# Fitting a helical minibinder to the mixed surface of Gp65

A surface that mixes nonpolar side chains, charges and exposed backbone poses a chemical problem: a binder has to cover the greasy parts while compensating the polar groups for the water they lose. This site on Gp65, from Caballeronia, is such a surface, built mainly from strands and loops. All structures and binding effects described here come from computation rather than measurement.

The target sequence, which may be one domain of the protein: MGAYVYIHKPGLPGAVSQTAVRRADGKQHWISFPDCPFAGIEEEYEIYFPYPRNLEMRAQLVAWLDYWNLSYGVER

The starting minibinder, 90 residues long: QNAILMTLYSILFAINRKDVDDVDDLRRIFKNNFPGLTEDQLDRIVEMVTDYKKSGSDSDAEFDDLVNRTAPIVAAAEARAGGRGHRRRQ

The predicted pose of the binder on its target:
Amino acid sequence: MGAYVYIHKPGLPGAVSQTAVRRADGKQHWISFPDCPFAGIEEEYEIYFPYPRNLEMRAQLVAWLDYWNLSYGVER
Amino acid sequence: QNAILMTLYSILFAINRKDVDDVDDLRRIFKNNFPGLTEDQLDRIVEMVTDYKKSGSDSDAEFDDLVNRTAPIVAAAEARAGGRGHRRRQ
């Protein structure tokens, strides 16, 4: 598994959480946000996103996180 | 092109995180997200994903490589979608 980004669901601004579109397929619970480049994987307390080595795609994800001033972690 | 890659990153990341290893589940996930994939294209993708999972790799580079190797197959399927099940009309 490659590197990933996670955000915490408690404390997400209402302006962000109200835009979410959810889709389930078996055990995969996808959550999508406007202008976020990837669908996230929704779990009970966190949402997980891929963190590709492609710098342009990384920049798009980070731009979305920074626009909303979200706290996020990166795991490798 | 970029949209295909972003969708592939999302799908393959989810497959790894949820440890999806059933061939029928893998085929369903790819077909649902890329309806233009043929049975042969699905077979190729499932083989690539299965080989990657068997490798046990945690490498970012190998994950990116998987995405980059599956992308042309998906791109070919998307190009054909208007010719098979979604006919081009005026």

Binder helix 1 lies across target residues including F38, I41, Y48 and P50. Helix 2 reaches target R23 and D25, while helix 4 meets the target's N-terminus and R53. Each candidate carries mutations made in the parent sequence, the best binder so far. Residues belong to the binder unless assigned to the target.

## 1. S10L/K18D

In helix 1, S10 rests against target A39 and hydrogen-bonds to its backbone, while K18 forms a salt bridge with target E43. With S10L/K18D, the candidate ranks worse than the parent sequence.

L10 touches target W30, A39 and G40 but cannot supply the hydroxyl's hydrogen bond. D18 bonds to target Q28, yet places a negative charge near target E43. Either the lost bond or the repulsion could account for the decline.

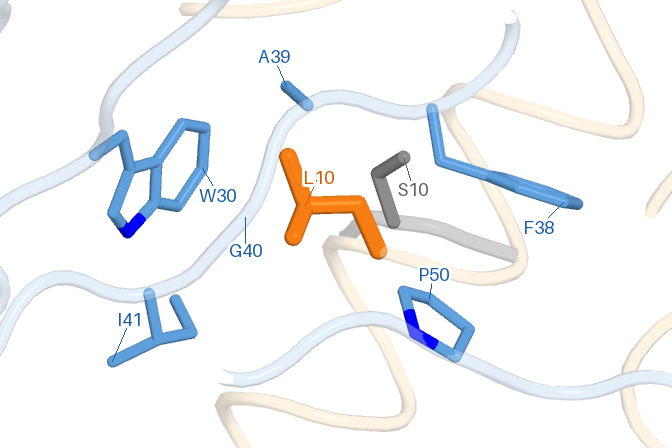
S10L beside target W30, A39 and G40, with the old side chain gray, the new one orange and target residues blue. Throughout, dashed lines are the polar contacts of just the one model drawn; the text follows the consensus of the predictions, so the two can differ.

## 2. D64Y

D64Y replaces a helix 4 aspartate that lies against target R53 and hydrogen-bonds to its backbone. The candidate ranks lower.

Tyrosine still touches target R53 but bonds to the backbone of target Y51 instead, and R17 loses its salt bridge to target E43. A compact acid probably suits the surroundings of the target's arginine better than a bulky, neutral ring.

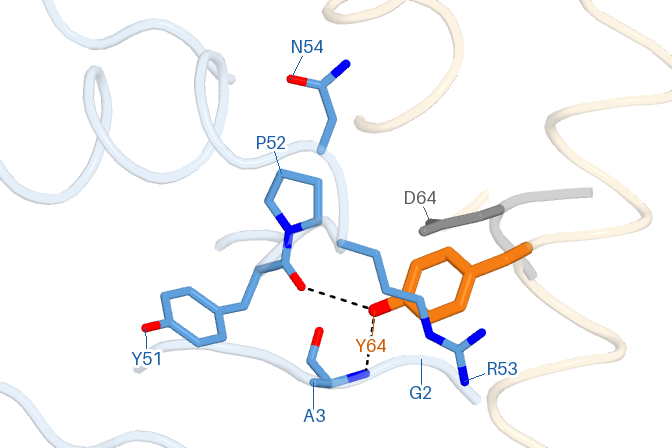
D64Y with target Y51, P52 and R53.

## 3. S10T

S10T adds a methyl group to the serine that bonds to the backbone of target A39. This ranks worse than the parent sequence.

T10 contacts target W30 and A39, but the hydrogen bond disappears even though a hydroxyl remains. The branched side chain may be unable to aim that group correctly, and the extra nonpolar contact does not appear to compensate.

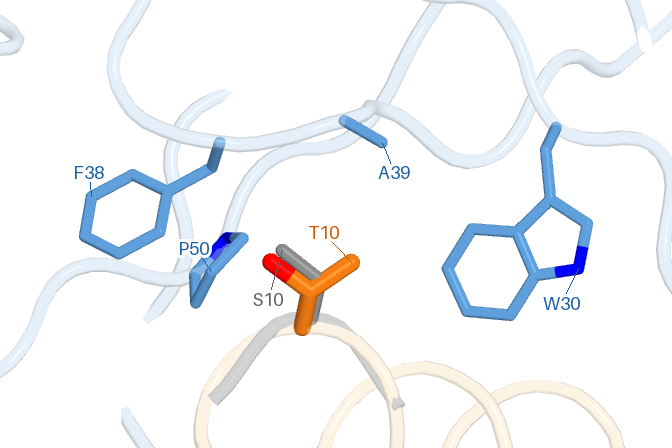
S10T near target W30, F38 and A39.

## 4. S10L/R28N

S10L/R28N alters both the serine bonded to target A39 and the helix 2 arginine paired with target D25. The candidate ranks far lower.

No reliable binding arrangement emerges, so new contacts cannot be described. Removing polar attachments from two helices at once may leave the binder poorly located, although the share of each mutation is unknown.

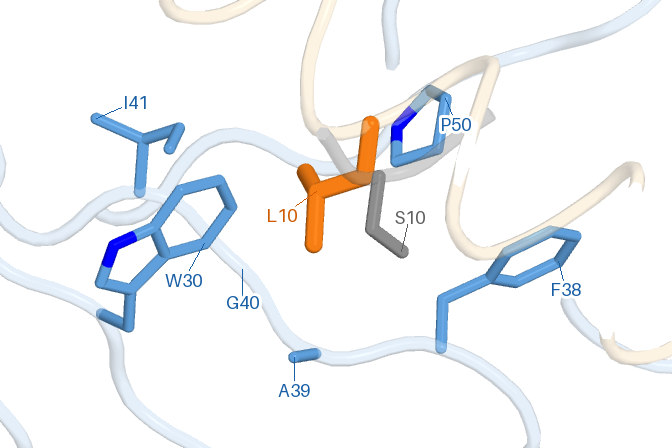
S10L with target W30, A39 and I41.

## 5. N2H/Y9N

N2 only grazes target M57, whereas Y9 in helix 1 lies against target F38, P50, P52 and M57. N2H/Y9N ranks about the same, and the parent sequence is kept.

H2 brushes target E56, and N9 retains the tyrosine's partners except target M57. In this pairing, at least, an aromatic ring at position 9 seems dispensable.

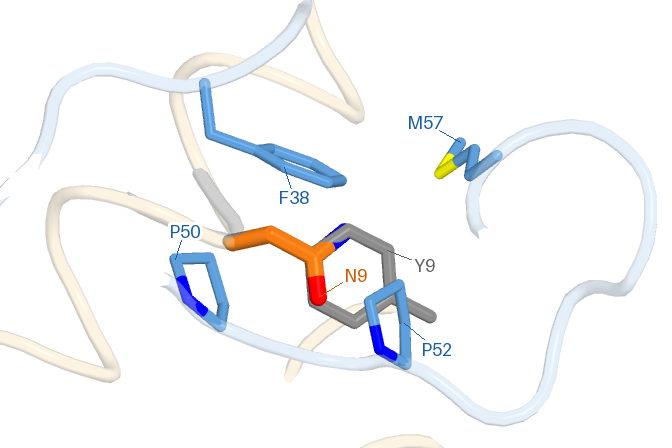
Y9N among target F38, P50, P52 and M57.

## 6. M6A

M6A shortens a helix 1 methionine that touches target P37, F38 and M57. The candidate ranks better and becomes the parent sequence.

A6 contacts only target F38, but Y9 now reaches target N54 and A61 meets target R53. A plausible reading is that a small side chain lets the binder settle more comfortably against the target. Alanine's strong preference for helices may also help.

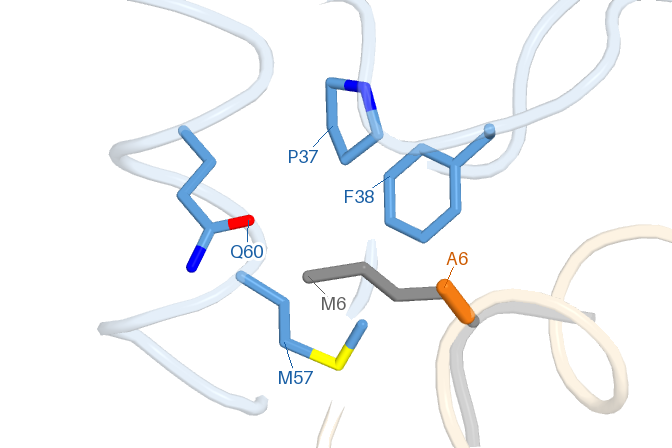
M6A facing target P37, F38 and M57.

## 7. I29R/D64S

I29 in helix 2 scarcely reaches target D25 and Q28, while D64 bonds to the backbone of target R53. Combining I29R and D64S gives a candidate that ranks lower.

R29 gains a salt bridge to target D25 and hydrogen bonds to that residue's backbone and to target Q28. However, S64 loses the backbone bond, and K18 no longer pairs with target E43. These losses may outweigh the gains, but the two mutations cannot be judged separately.

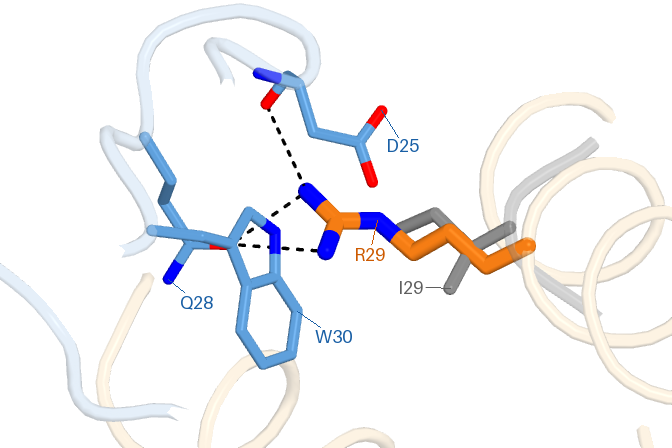
I29R with target D25, Q28 and W30.

## 8. A6L/K18Y

A6L/K18Y enlarges the alanine resting on target F38 and replaces the lysine paired with target E43. The result ranks worse.

L6 recovers the methionine's contacts with target P37 and M57, while Y9 loses target P50 and N54. Y18 trades the salt bridge for contact with target K27, Q28 and I41 and a bond to the backbone of target H29. Renewed crowding at position 6 would fit the M6A result, though the lost charge may contribute.

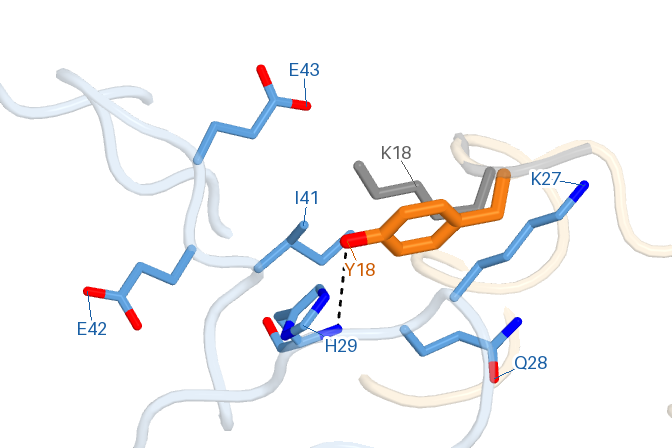
K18Y near target K27, Q28, H29, I41 and E43.

## 9. N16E/K18R

Toward the end of helix 1, N16 touches target M1 and K18 pairs with target E43. N16E/K18R ranks higher, so both mutations join M6A in the parent sequence.

E16 hydrogen-bonds to the backbone of target M1 and G2, and R18 to that of target E42. N32 also gains a bond to target D25, although the salt bridges to target E43 and from R28 to target D25 are lost. The new backbone bonds may secure this end of the helix, but neither mutation can take the credit alone.

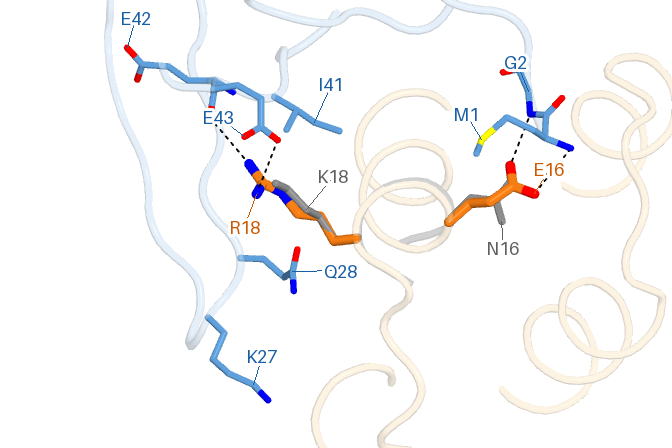
N16E/K18R with target M1, G2, E42 and E43.

## 10. V74A

V74A trims a helix 4 valine that has no lasting contact with the target. The ranking is essentially unchanged, and the mutation is not adopted.

A74 likewise stays out of the interface. N33 loses its hydrogen bond to target R23, which suggests that this bond contributes little.

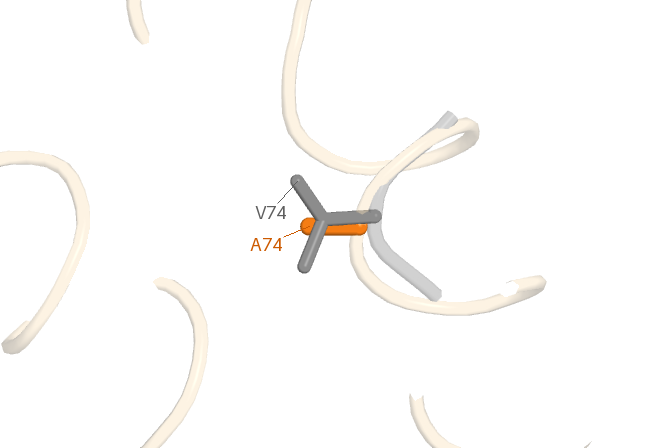
V74A, with no target residue close enough to draw.

## 11. L5K

L5, early in helix 1, leans on target M57. With L5K, the candidate ranks below the parent sequence.

K5 still touches target M57, but E16 loses its bond to target G2 and D60 its salt bridge to target R53. A charged side chain is probably a poorer neighbor for methionine than leucine is, and the distant losses may reflect a shift in how the binder sits.

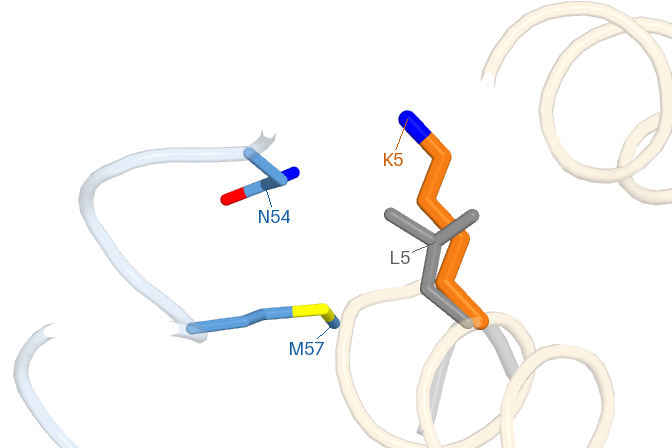
L5K beside target N54 and M57.

## 12. E16D

E16D shortens the acid that bonds to the backbone of target M1 and G2. The candidate ranks about level with the parent sequence, which retains E16.

D16 keeps the bond to target G2 and touches target M1 without bonding to it. Either acid apparently serves, and the bond to target M1 seems expendable.

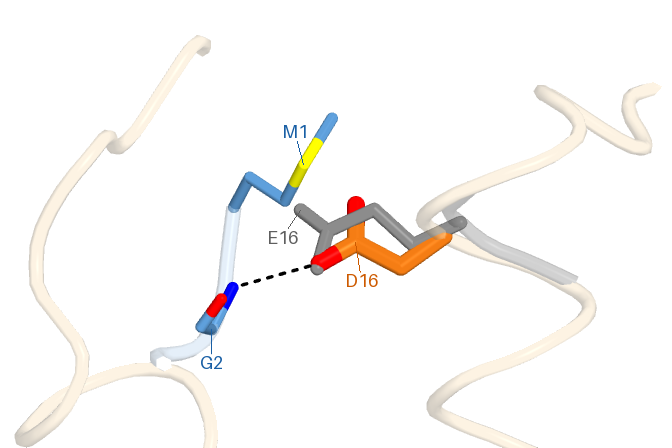
E16D next to target M1 and G2.

## 13. Y9R/F13M

Y9R/F13M removes two rings from helix 1: Y9 covers target F38, P50, P52 and M57, and F13 nestles among target Y4, I41, Y48, F49 and P50. This candidate ranks far worse.

R9 loses target M57, M13 loses target Y4, and neighboring R17 and R18 also give up contacts. Since asparagine is tolerated at position 9, suspicion falls on exchanging the rigid F13 ring for a flexible chain. Placing arginine's charge against a nonpolar patch could be just as costly, however.

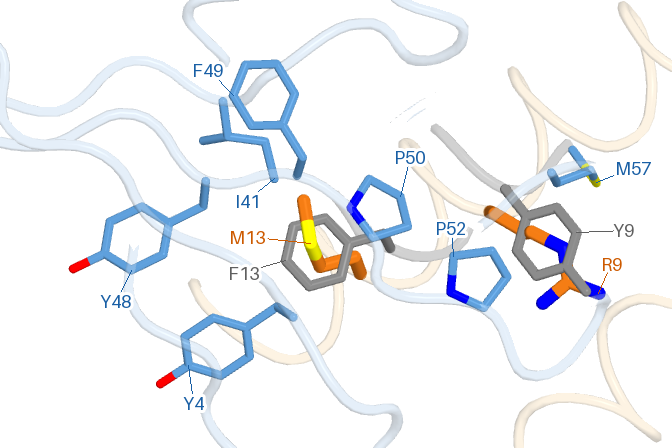
Y9R/F13M against target Y4, I41, Y48, F49, P50 and P52.

## 14. R18G/D64E

R18 bonds to the backbone of target E42, while D64 touches target P52 and R53 and bonds to the latter's backbone. R18G/D64E ranks lower.

E64 preserves the aspartate's contacts, whereas G18 only skims target Q28. R17 also parts from target I41, though it regains its salt bridge to target E43. Glycine is the likelier cause, because it removes a side chain and tends to destabilize helices, but a cost from the longer acid is not excluded.

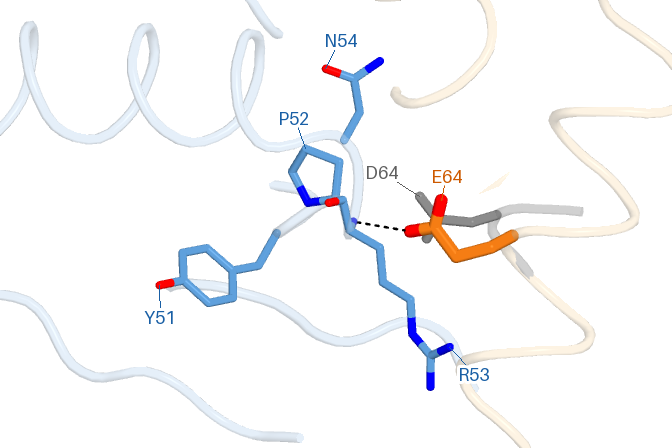
D64E beside target P52 and R53.

## 15. D65A

D65A removes a helix 4 charge that has no regular partner on the target. The candidate ranks much as the parent sequence does and is set aside.

A65 finds no partner either, consistent with a position outside the interface despite its being next to D64.

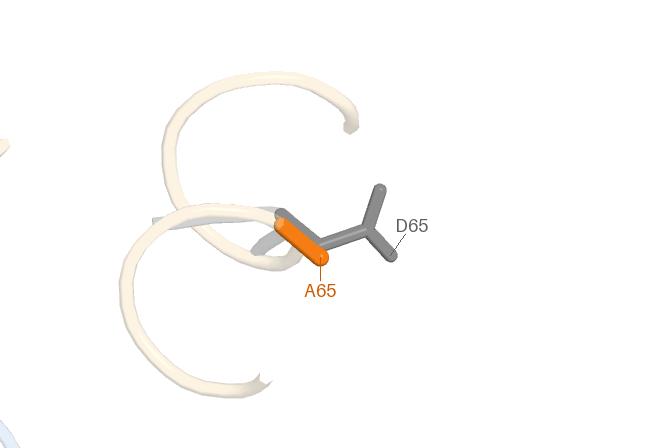
D65A, with no target residue within drawing range.

## 16. A14K/E16D

A14 sits against target W30 and I41, and E16 bonds to the backbone of target M1 and G2. A14K/E16D makes no appreciable difference to the ranking, so the parent sequence stands.

K14 keeps the alanine's partners, reaches target Q28 and bonds to the backbone of target H29. D16 again bonds only to target G2, and Y9 loses target M57. The gains and losses may cancel, or all may be minor.

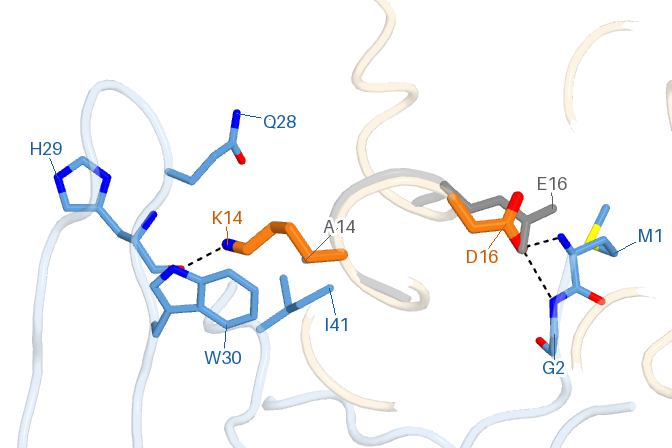
A14K/E16D with target M1, G2, H29, W30 and I41.

## 17. A14K

A14K alone replaces the alanine lying against target W30 and I41. It ranks about the same as the parent sequence and is not carried forward.

K14 makes the same contacts as in the previous candidate, while the bonds from E16 to target M1 and from R18 to target E42 disappear. Position 14 evidently has room for a long, flexible side chain, but the added contacts bring no net benefit.

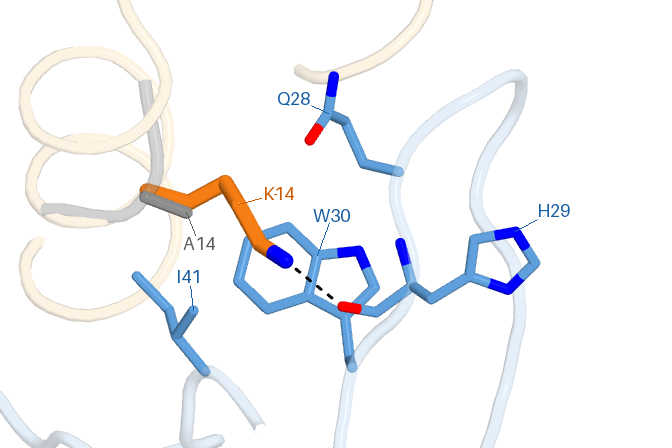
A14K among target Q28, H29, W30 and I41.

## 18. L5F/R28E

L5 contacts target M57, and R28 now makes only glancing contact with target D25. The L5F/R28E candidate ranks worse.

F5 remains on target M57, E28 hardly reaches target G26, and R18 bonds to target Q28 instead of target E42. These contacts offer no clear explanation. The ring may fit less well than leucine, or an acid may be unwelcome in the neighborhood of target D25.

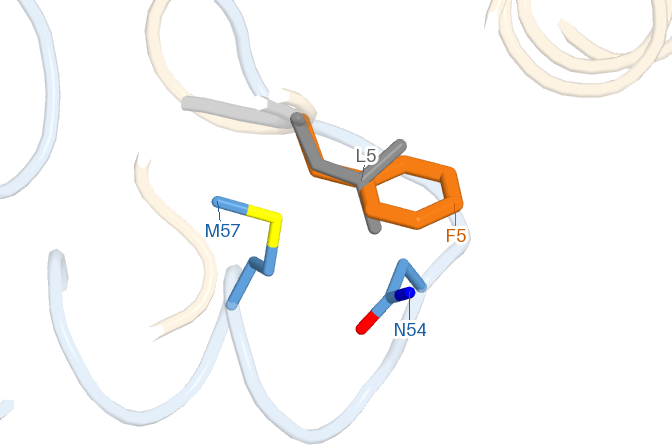
L5F near target N54 and M57.

## 19. R28N/S57M

R28N/S57M changes the arginine that brushes target D25 and a loop serine whose backbone bonds to that of target M1. The ranking holds roughly steady, and neither mutation is kept.

N28 remains marginal. The binder's new M57 has no persistent contact, but D58 takes over the backbone bond, which may explain the tolerance. R28N thus appears harmless here, although R28 in this parent sequence already lacks the salt bridge it makes in the starting design.

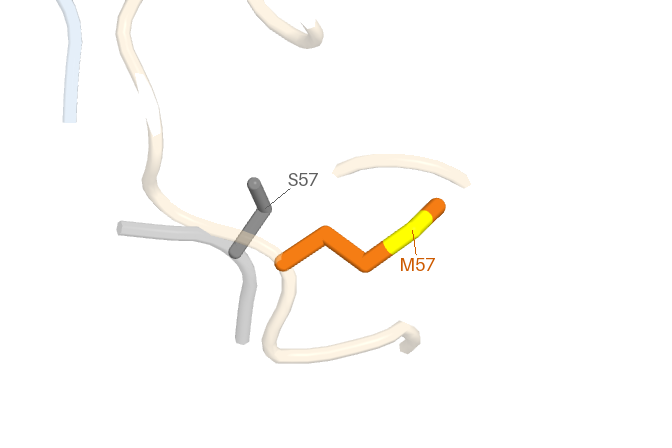
S57M, with no target residue near enough to show.

## The final design and what Gp65 favors

The best design overall is candidate 9, which carries M6A/N16E/K18R. It ranks far better than the starting design, and its interface is predicted with confidence.

Its sequence: QNAILATLYSILFAIERRDVDDVDDLRRIFKNNFPGLTEDQLDRIVEMVTDYKKSGSDSDAEFDDLVNRTAPIVAAAEARAGGRGHRRRQ

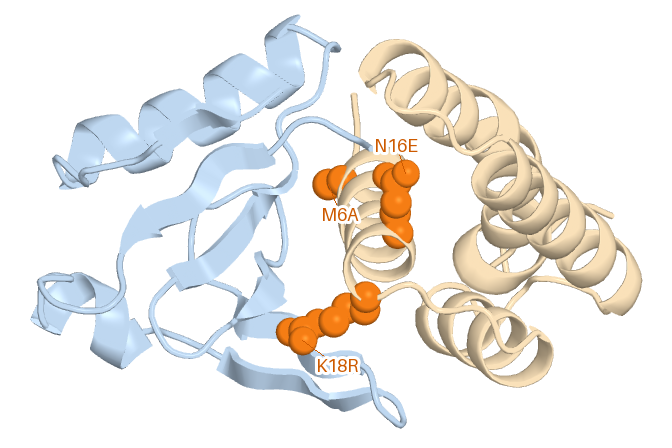
The final complex, with the target pale blue, the binder pale orange and the M6A/N16E/K18R side chains as orange spheres.

The predictions favor an interface carried by helix 1, with side chains sized to their places: leucine at 5 against target M57, a small alanine at 6 against target F38, and serine at 10 bonded to the backbone of target A39. Phenylalanine at 13 fills the patch around target Y4, I41 and Y48, although its importance is inferred from a double mutation. Position 9 accepts tyrosine or asparagine, and position 14 alanine or lysine.

Around this core, the predictions favor polar groups that reach the target's backbone. These are an acid of either length at 16 for target G2, aspartate at 64 for target R53 and, alongside the acid at 16, arginine at 18. The arginine's bond to target E42 can lapse without penalty, so that bond alone is unlikely to be decisive. Positions 65 and 74 lie outside the interface and tolerate alanine.

The changes to avoid are a long side chain at 6, a larger or branched one at 10, lysine at 5 and tyrosine at 64. Evidence from paired mutations also weighs against Y9R/F13M, against L5F/R28E and against aspartate, tyrosine or glycine at 18. On this surface, predicted binding seems to depend more on fit and well-placed polar groups than on added contact.